A tryptophan is the landmark of this site, sharing a patch of strands with a phenylalanine, a glutamate and a lysine. The target is a DUF861 domain-containing protein from Alphaproteobacteria, and the binder is an antibody Fv. All structures and binding outcomes here are computed, not measured.

Target sequence: MTETRLDYERDGTTYVGEWAADVGAWRVHYDEWEFCHVLEGVCELTPDGGAPQRYTAGDSFVIEPGFSGVWRVVEPMRKRFVVRIG

Starting binder: VH: QVQLPESGPRLVKPSETLSLTCSVSGESLNIPNLIATWIRQHPGKGLEWIGNIYNSGSTNYSPSLKTRLTISIDTSKNQFYLRLNSATAADTAVYYCARTVKRPSKKHNHFDYDTVWGQGTTVTVSS VL: DIVMTQSPLSLPVTPGEPASISCRSSQSLSRPHLPDKLDWYLQKPGQSPQLLIYLASFRASGVPDRFSGSGSGTYFTLKISRVEAEDVGVYYCMQSSRPPPTFGQGTKVEIK

In silico complex, binder last:
Amino acid sequence: MTETRLDYERDGTTYVGEWAADVGAWRVHYDEWEFCHVLEGVCELTPDGGAPQRYTAGDSFVIEPGFSGVWRVVEPMRKRFVVRIG
Amino acid sequence: QVQLPESGPRLVKPSETLSLTCSVSGESLNIPNLIATWIRQHPGKGLEWIGNIYNSGSTNYSPSLKTRLTISIDTSKNQFYLRLNSATAADTAVYYCARTVKRPSKKHNHFDYDTVWGQGTTVTVSS
Amino acid sequence: DIVMTQSPLSLPVTPGEPASISCRSSQSLSRPHLPDKLDWYLQKPGQSPQLLIYLASFRASGVPDRFSGSGSGTYFTLKISRVEAEDVGVYYCMQSSRPPPTFGQGTKVEIK
Repeated sequence: MTETRLDYERDGTTYVGEWAADVGAWRVHYDEWEFCHVLEGVCELTPDGGAPQRYTAGDSFVIEPGFSGVWRVVEPMRKRFVVRIG
Repeated sequence: QVQLPESGPRLVKPSETLSLTCSVSGESLNIPNLIATWIRQHPGKGLEWIGNIYNSGSTNYSPSLKTRLTISIDTSKNQFYLRLNSATAADTAVYYCARTVKRPSKKHNHFDYDTVWGQGTTVTVSS
Repeated sequence: DIVMTQSPLSLPVTPGEPASISCRSSQSLSRPHLPDKLDWYLQKPGQSPQLLIYLASFRASGVPDRFSGSGSGTYFTLKISRVEAEDVGVYYCMQSSRPPPTFGQGTKVEIK
């Protein structure tokens, strides 16, 4: 289960909000740029052909356009994000 | 109450510029998360998105019309505009303006959309 | 451009009965963490279009709760739980998840 709260949108290209998810894993592909700041929980992002990258509360990271891989929520998590399309 | 009458010449000669104005009343165009949009509907056909403009001035255009198309906004006059150069008979349609405002929602975790359309104006391109 | 394909193109209905319209996109409308930007519009005879559903599932202000939207990715559905005579017209889906925004071809709903 995932849930998104959108706090801000500009020009259809920039979004700011909060995202929460229960334990699970799914494939993702980003055409977008995303900044993430983890508030609670644990996730691992595994790029195709790469090693898992683990993030926990207090961590910040960026997902670059072109990322493909697996988003895994290890402990139920919540994060703030900035997404830019294009 | 928000209203969006479209205005401009109803008959346009081929090769001339199709030029329309959307005059907005009942609220200001100078607000965050406002999207002003032009849509058209050819005789007996469905809806075709033409382009939009944000109150920031940022525009997006239909690729098939982009080379001939200009959309602009004048928040001091509370109007936005469509200019389509080098008109042909294929541009004959009903033209609609619309505006969408996205506001924070108290009912769900996404924005509430508030969309109002104009009544439409028929433009004929013929000799 | 993303092609939006509606089915059926013509839908004769009996008042009081449910109705369903589908909309399929040629590419996924999904983006990470964002809702699918899929809207439904109704154009009643002789009128301008009006927004019914936005972001796949949220009803616009003033839209009766007999209208509901669902779906994600490439397949979306508009349902009318109990059709009323005032619901006749042409229904359009539109995506704005990926530029340029594109409409489906329309579904004409009319009373049998």

Numbering is sequential along each chain. H: and L: mark the binder's heavy and light chains, and residues without a prefix belong to the target. Initially, CDR-L1 reaches the tryptophan, W19, CDR-H3 runs along E3 to E9, and CDR-H2 meets the loop at D11.

When H:F111L/L:L34K is introduced in the first trial, the predicted complex is far weaker than the starting one. H:F111 in CDR-H3 lies against L6, Y8 and E9, and L:L34 in CDR-L1 against Y15. The variant has no reliable pose. Losing the ring or charging a hydrophobic contact could each be responsible.

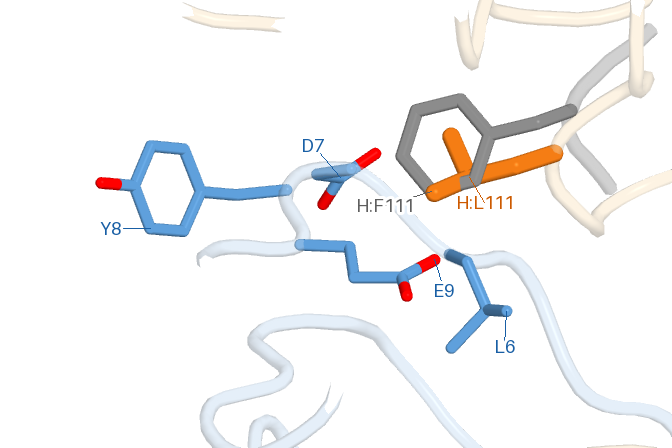
H:F111L near L6, D7, Y8 and E9, with the variant overlaid on the earlier pose, the old side chain gray, the new one orange and target residues blue. Each close-up shows one of several predicted models, with close polar atoms joined by dashes; some don't hold up in repeat predictions, and the text doesn't count them.

The binder is next altered by H:N33Y/L:H33F, and its predicted grip loosens. H:N33 in CDR-H1 only grazes E9 and R10, whereas L:H33 in CDR-L1 hydrogen bonds to W19, E34 and K79 and rests against F81. Phenylalanine cannot make those side-chain bonds, a plausible cost, but paired mutations and an uncertain pose leave the cause open.

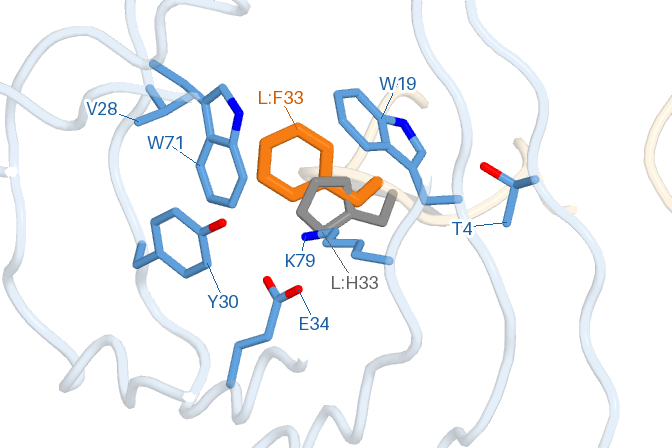
L:H33F among T4, W19, V28, Y30, E34, W71 and K79.

For H:K102Y, the prediction is a large loss of affinity. This CDR-H3 lysine lies along E9 and forms a salt bridge with it. No dependable pose emerges with tyrosine, probably because a neutral ring cannot replace that charge pairing.

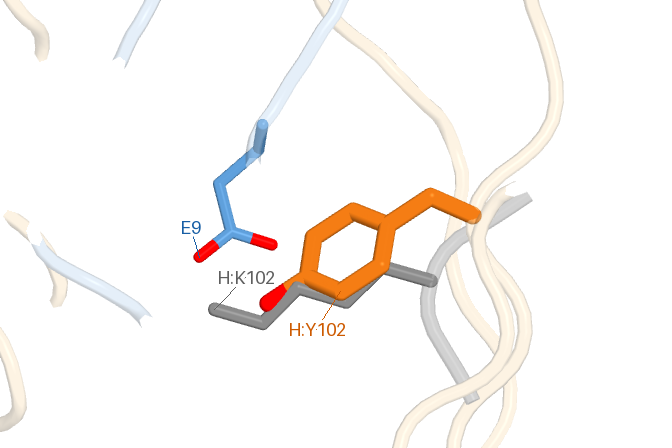
H:K102Y beside E9.

Following L:H33W, the target is expected to be bound less well than by the best design so far, still the starting one. The tryptophan keeps the backbone hydrogen bond to T4 and the contact with F81, but leaves W19, E34 and K79 for Y15, E32, V83 and I85. Even with a hydrogen bond to E32 and a new L:R31 salt bridge to D31, the larger ring seems a poor match for the histidine's spot.

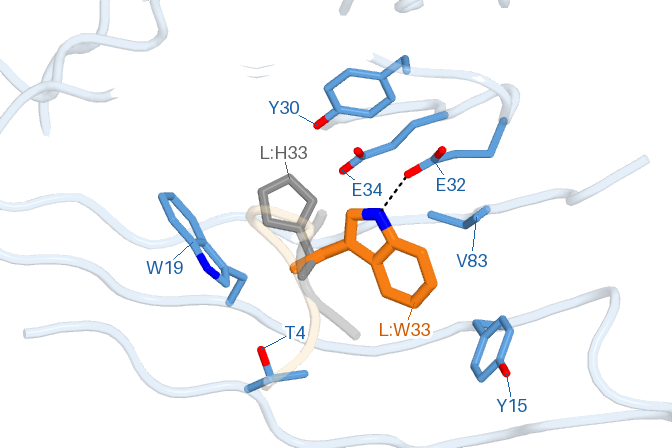
L:H33W with T4, Y15, W19, Y30, E32, E34 and V83.

When you put L:H33T into the binder, predicted affinity rises sharply. Threonine keeps the hydrogen bonds to T4, E34 and K79 and still sits against W19 and F81, though the bond to W19 goes. Elsewhere, H:S58 meets D11, H:H110 bonds to the T4 backbone, and L:R31 pairs with D31. A smaller polar residue may satisfy the charged pair while letting the other loops settle. This mutation is carried forward.

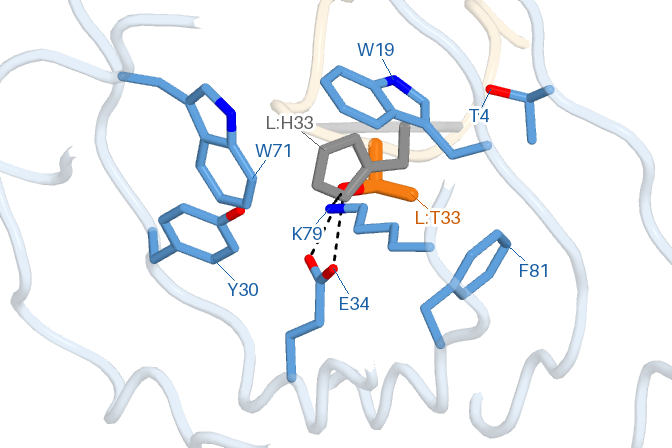
L:H33T among T4, W19, Y30, E34, W71, K79 and F81.

After H:S58V/L:L34E, computed affinity is much lower, and the binder cannot be placed with confidence. H:S58 in CDR-H2 touches D11, while L:L34 by now nestles against Y15, F81, V83 and I85. A carboxylate on that greasy patch is the likelier culprit, although the valine may contribute.

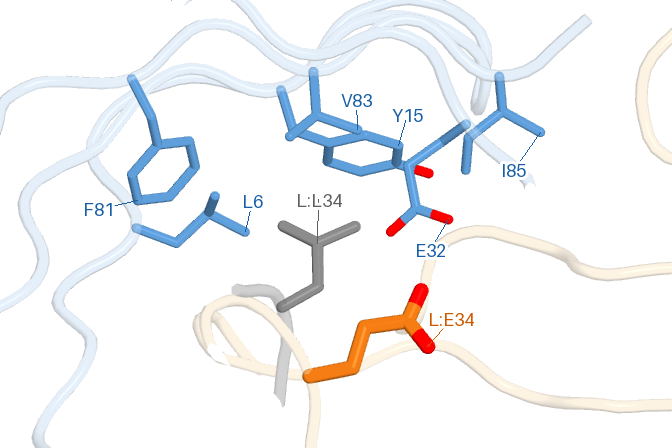
L:L34E with L6, Y15, E32, F81, V83 and I85.

With L:K37Q introduced, the modelled complex is about as tight as before. Glutamine takes over this CDR-L1 lysine's hydrogen bond to Y15, suggesting that the charge is dispensable. The bond from H:H110 to T4 disappears, and the mutation is not kept.

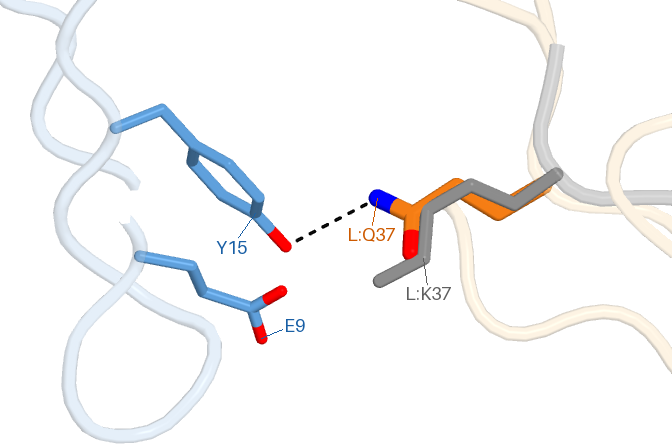
L:K37Q near E9 and Y15.

Altering CDR-H2 by H:S58Y/H:T59I tightens the predicted grip. The tyrosine covers D11, as the serine did, and extends to T13. Neither residue at H:59 makes a lasting target contact. The ring's extra reach is an appealing explanation, but an indirect effect of the isoleucine cannot be excluded. Both are kept.

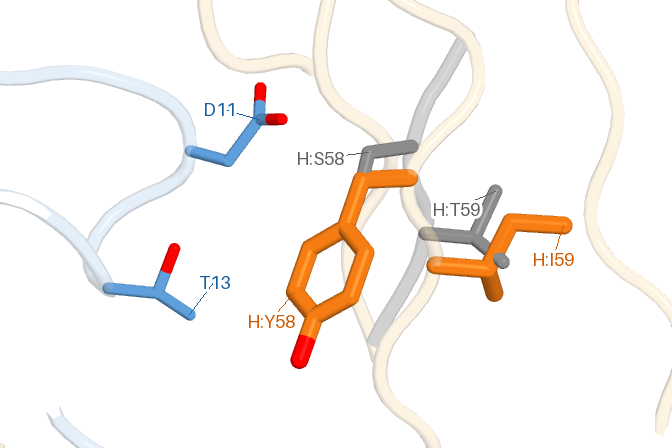
H:S58Y/H:T59I near D11 and T13.

H:H110F comes out as affinity-enhancing in the prediction. In the best design so far, this CDR-H3 histidine only brushes T4 and L6. Phenylalanine packs against both, and neighbouring H:N109 gains a hydrogen bond to the T4 backbone. A nonpolar ring presumably suits the leucine and the threonine's methyl group. It joins the design.

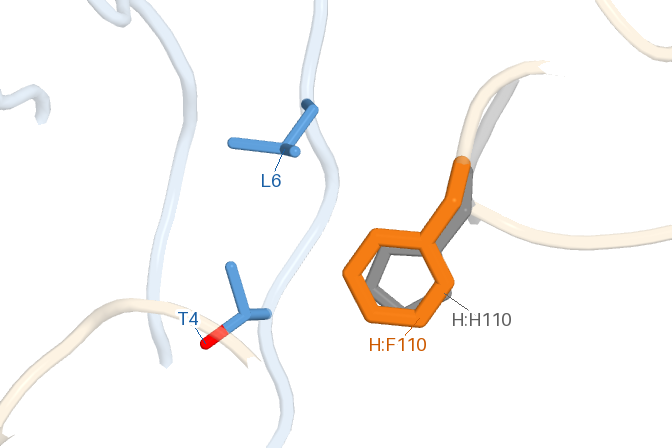
H:H110F beside T4 and L6.

Following H:F111R, the target should be bound about as well as by the best design so far, according to the prediction. Packing on Y8 and E9 gives way to a hydrogen bond with the D7 backbone, while H:K102, L:L34 and L:P35 each lose some packing. The new bond may offset those losses, so a ring is apparently not essential. Phenylalanine stays.

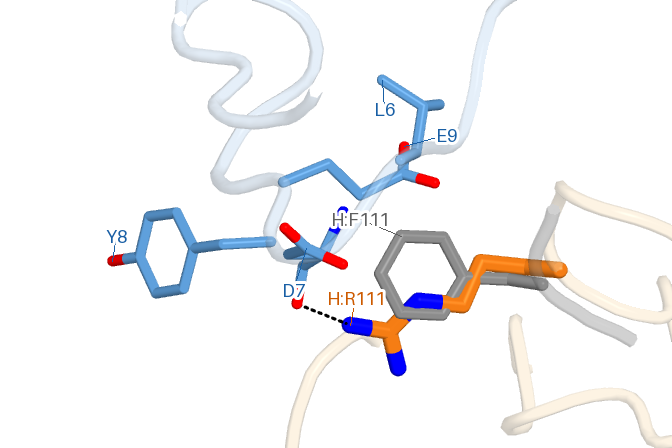
H:F111R along L6, D7, Y8 and E9.

Put in H:F110I/L:L34I, and predicted affinity falls. H:I110 touches L6 but not T4, and the H:N109 bond to T4 is lost. L:I34 holds Y15, F81 and V83 but misses I85. L:P35 shifts from L6 to T4, and H:F111 picks up L6. Both replacements are hydrophobic, so shape probably matters, though the loss cannot be pinned on either alone.

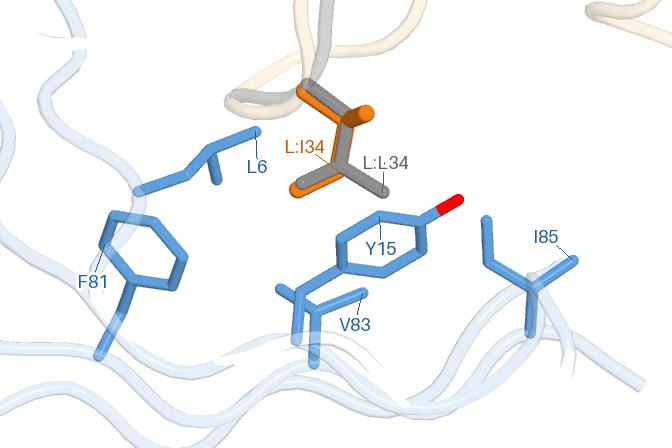
L:L34I with L6, Y15, F81, V83 and I85.

After the double reversion H:Y58S/H:F110H, modelled affinity is lower. Serine retains D11 but gives up T13. Histidine touches L6 and bonds to the T4 backbone, while H:N109 loses its own bond there. H:I59 is still present, so it evidently cannot make up for removing both the tyrosine and the phenylalanine.

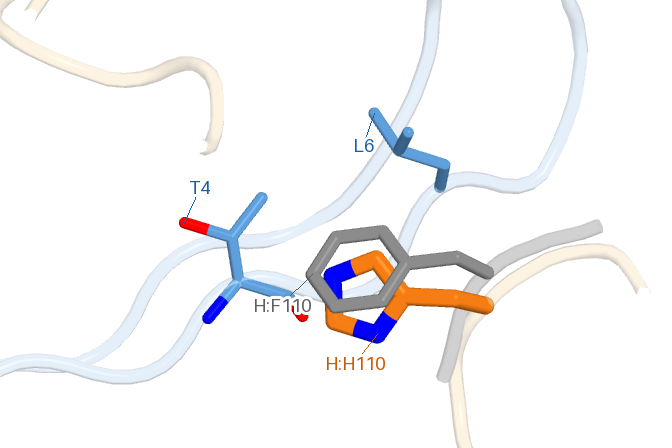
H:F110H beside T4 and L6.

When L:R31I is introduced, the predicted complex is far weaker. This CDR-L1 arginine forms salt bridges with D31 and E32 and lies against E32 and I85, whereas isoleucine merely touches E32. Contacts of H:N109, L:P32 and L:L34 also drop away, despite new bonds from H:Y54 to the D11 and G12 backbone. The acidic loop appears to need a positive partner.

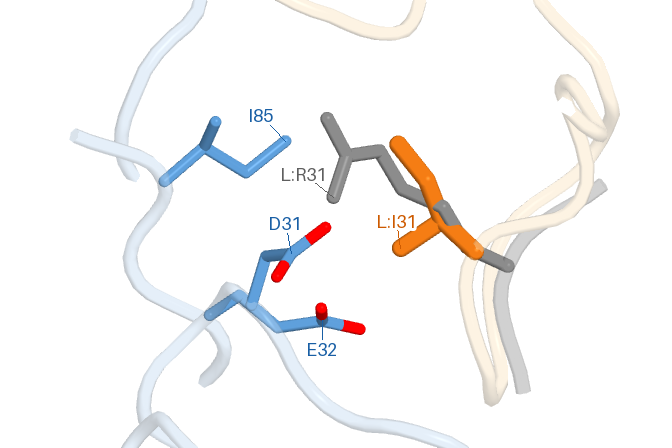
L:R31I with D31, E32 and I85.

Changing the binder by L:L34R greatly loosens its predicted grip. Leucine's packing on Y15, F81, V83 and I85 gives way to a model with no trustworthy pose. This mutation stands alone, and it agrees with the paired lysine and glutamate trials: the patch seems to reject charge of either sign.

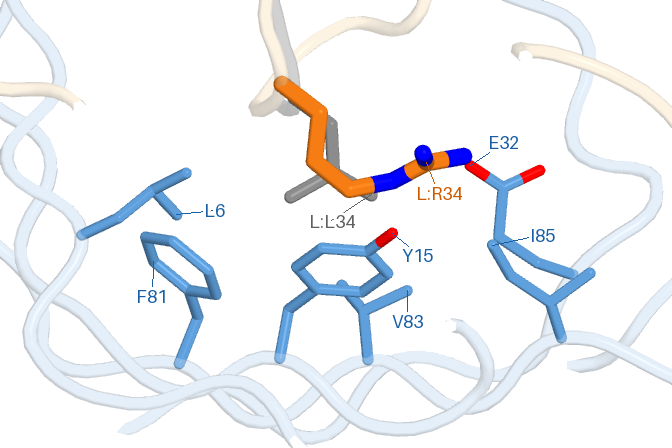
L:L34R with L6, Y15, E32, F81, V83 and I85.

The computed verdict on H:T115D/L:T33H is reduced affinity. Position H:115 in CDR-H3 has no stable target contact with either residue. The restored histidine adds hydrogen bonds to W19 and Y30, L:K37 pairs with E9, and L6 gains packing. However, L:R31 loses D31, L:P32 loses V28 and L:L34 loses F81. This fits the idea that a ring at L:33 displaces its neighbours, though the aspartate could share the blame.

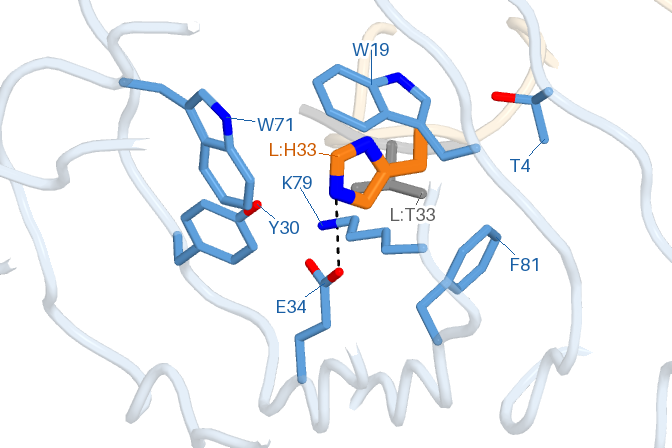
L:T33H among T4, W19, Y30, E34, W71, K79 and F81.

The best design overall carries H:S58Y/H:T59I/H:H110F/L:H33T. It has a confidently modelled interface and is predicted to bind far better than the starting Fv.

Final binder: VH: QVQLPESGPRLVKPSETLSLTCSVSGESLNIPNLIATWIRQHPGKGLEWIGNIYNSGYINYSPSLKTRLTISIDTSKNQFYLRLNSATAADTAVYYCARTVKRPSKKHNFFDYDTVWGQGTTVTVSS VL: DIVMTQSPLSLPVTPGEPASISCRSSQSLSRPTLPDKLDWYLQKPGQSPQLLIYLASFRASGVPDRFSGSGSGTYFTLKISRVEAEDVGVYYCMQSSRPPPTFGQGTKVEIK

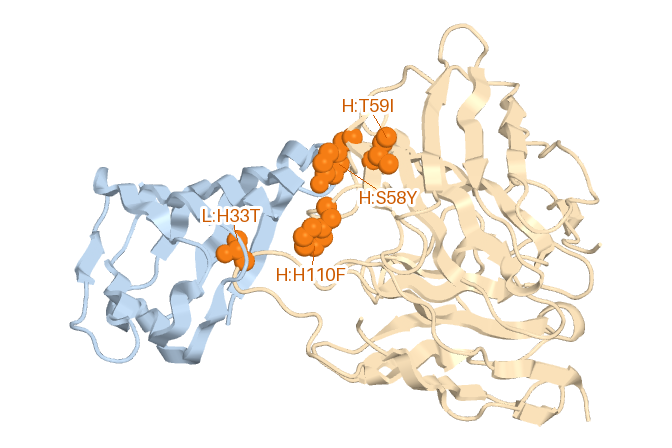
The final complex, with the target pale blue, the binder pale orange and side chains that differ from the start as orange spheres.

For this target, the predictions favor a small polar residue at L:33, where threonine bonds to E34 and K79 beside W19 and F81. Next to it, they favor leucine at L:34 on the Y15, F81, V83 and I85 patch. Positive charges belong at L:31, facing D31 and E32, and at H:102, facing E9. Phenylalanine at H:110 suits T4 and L6, and tyrosine at H:58 is favored over the D11 and T13 surface, with the caveat that it arrived alongside H:T59I. There is some freedom at L:37, which accepts glutamine, and at H:111, which accepts arginine. The predictions argue against bulky rings at L:33, charge at L:34, and giving up the salt bridges of L:R31 or H:K102.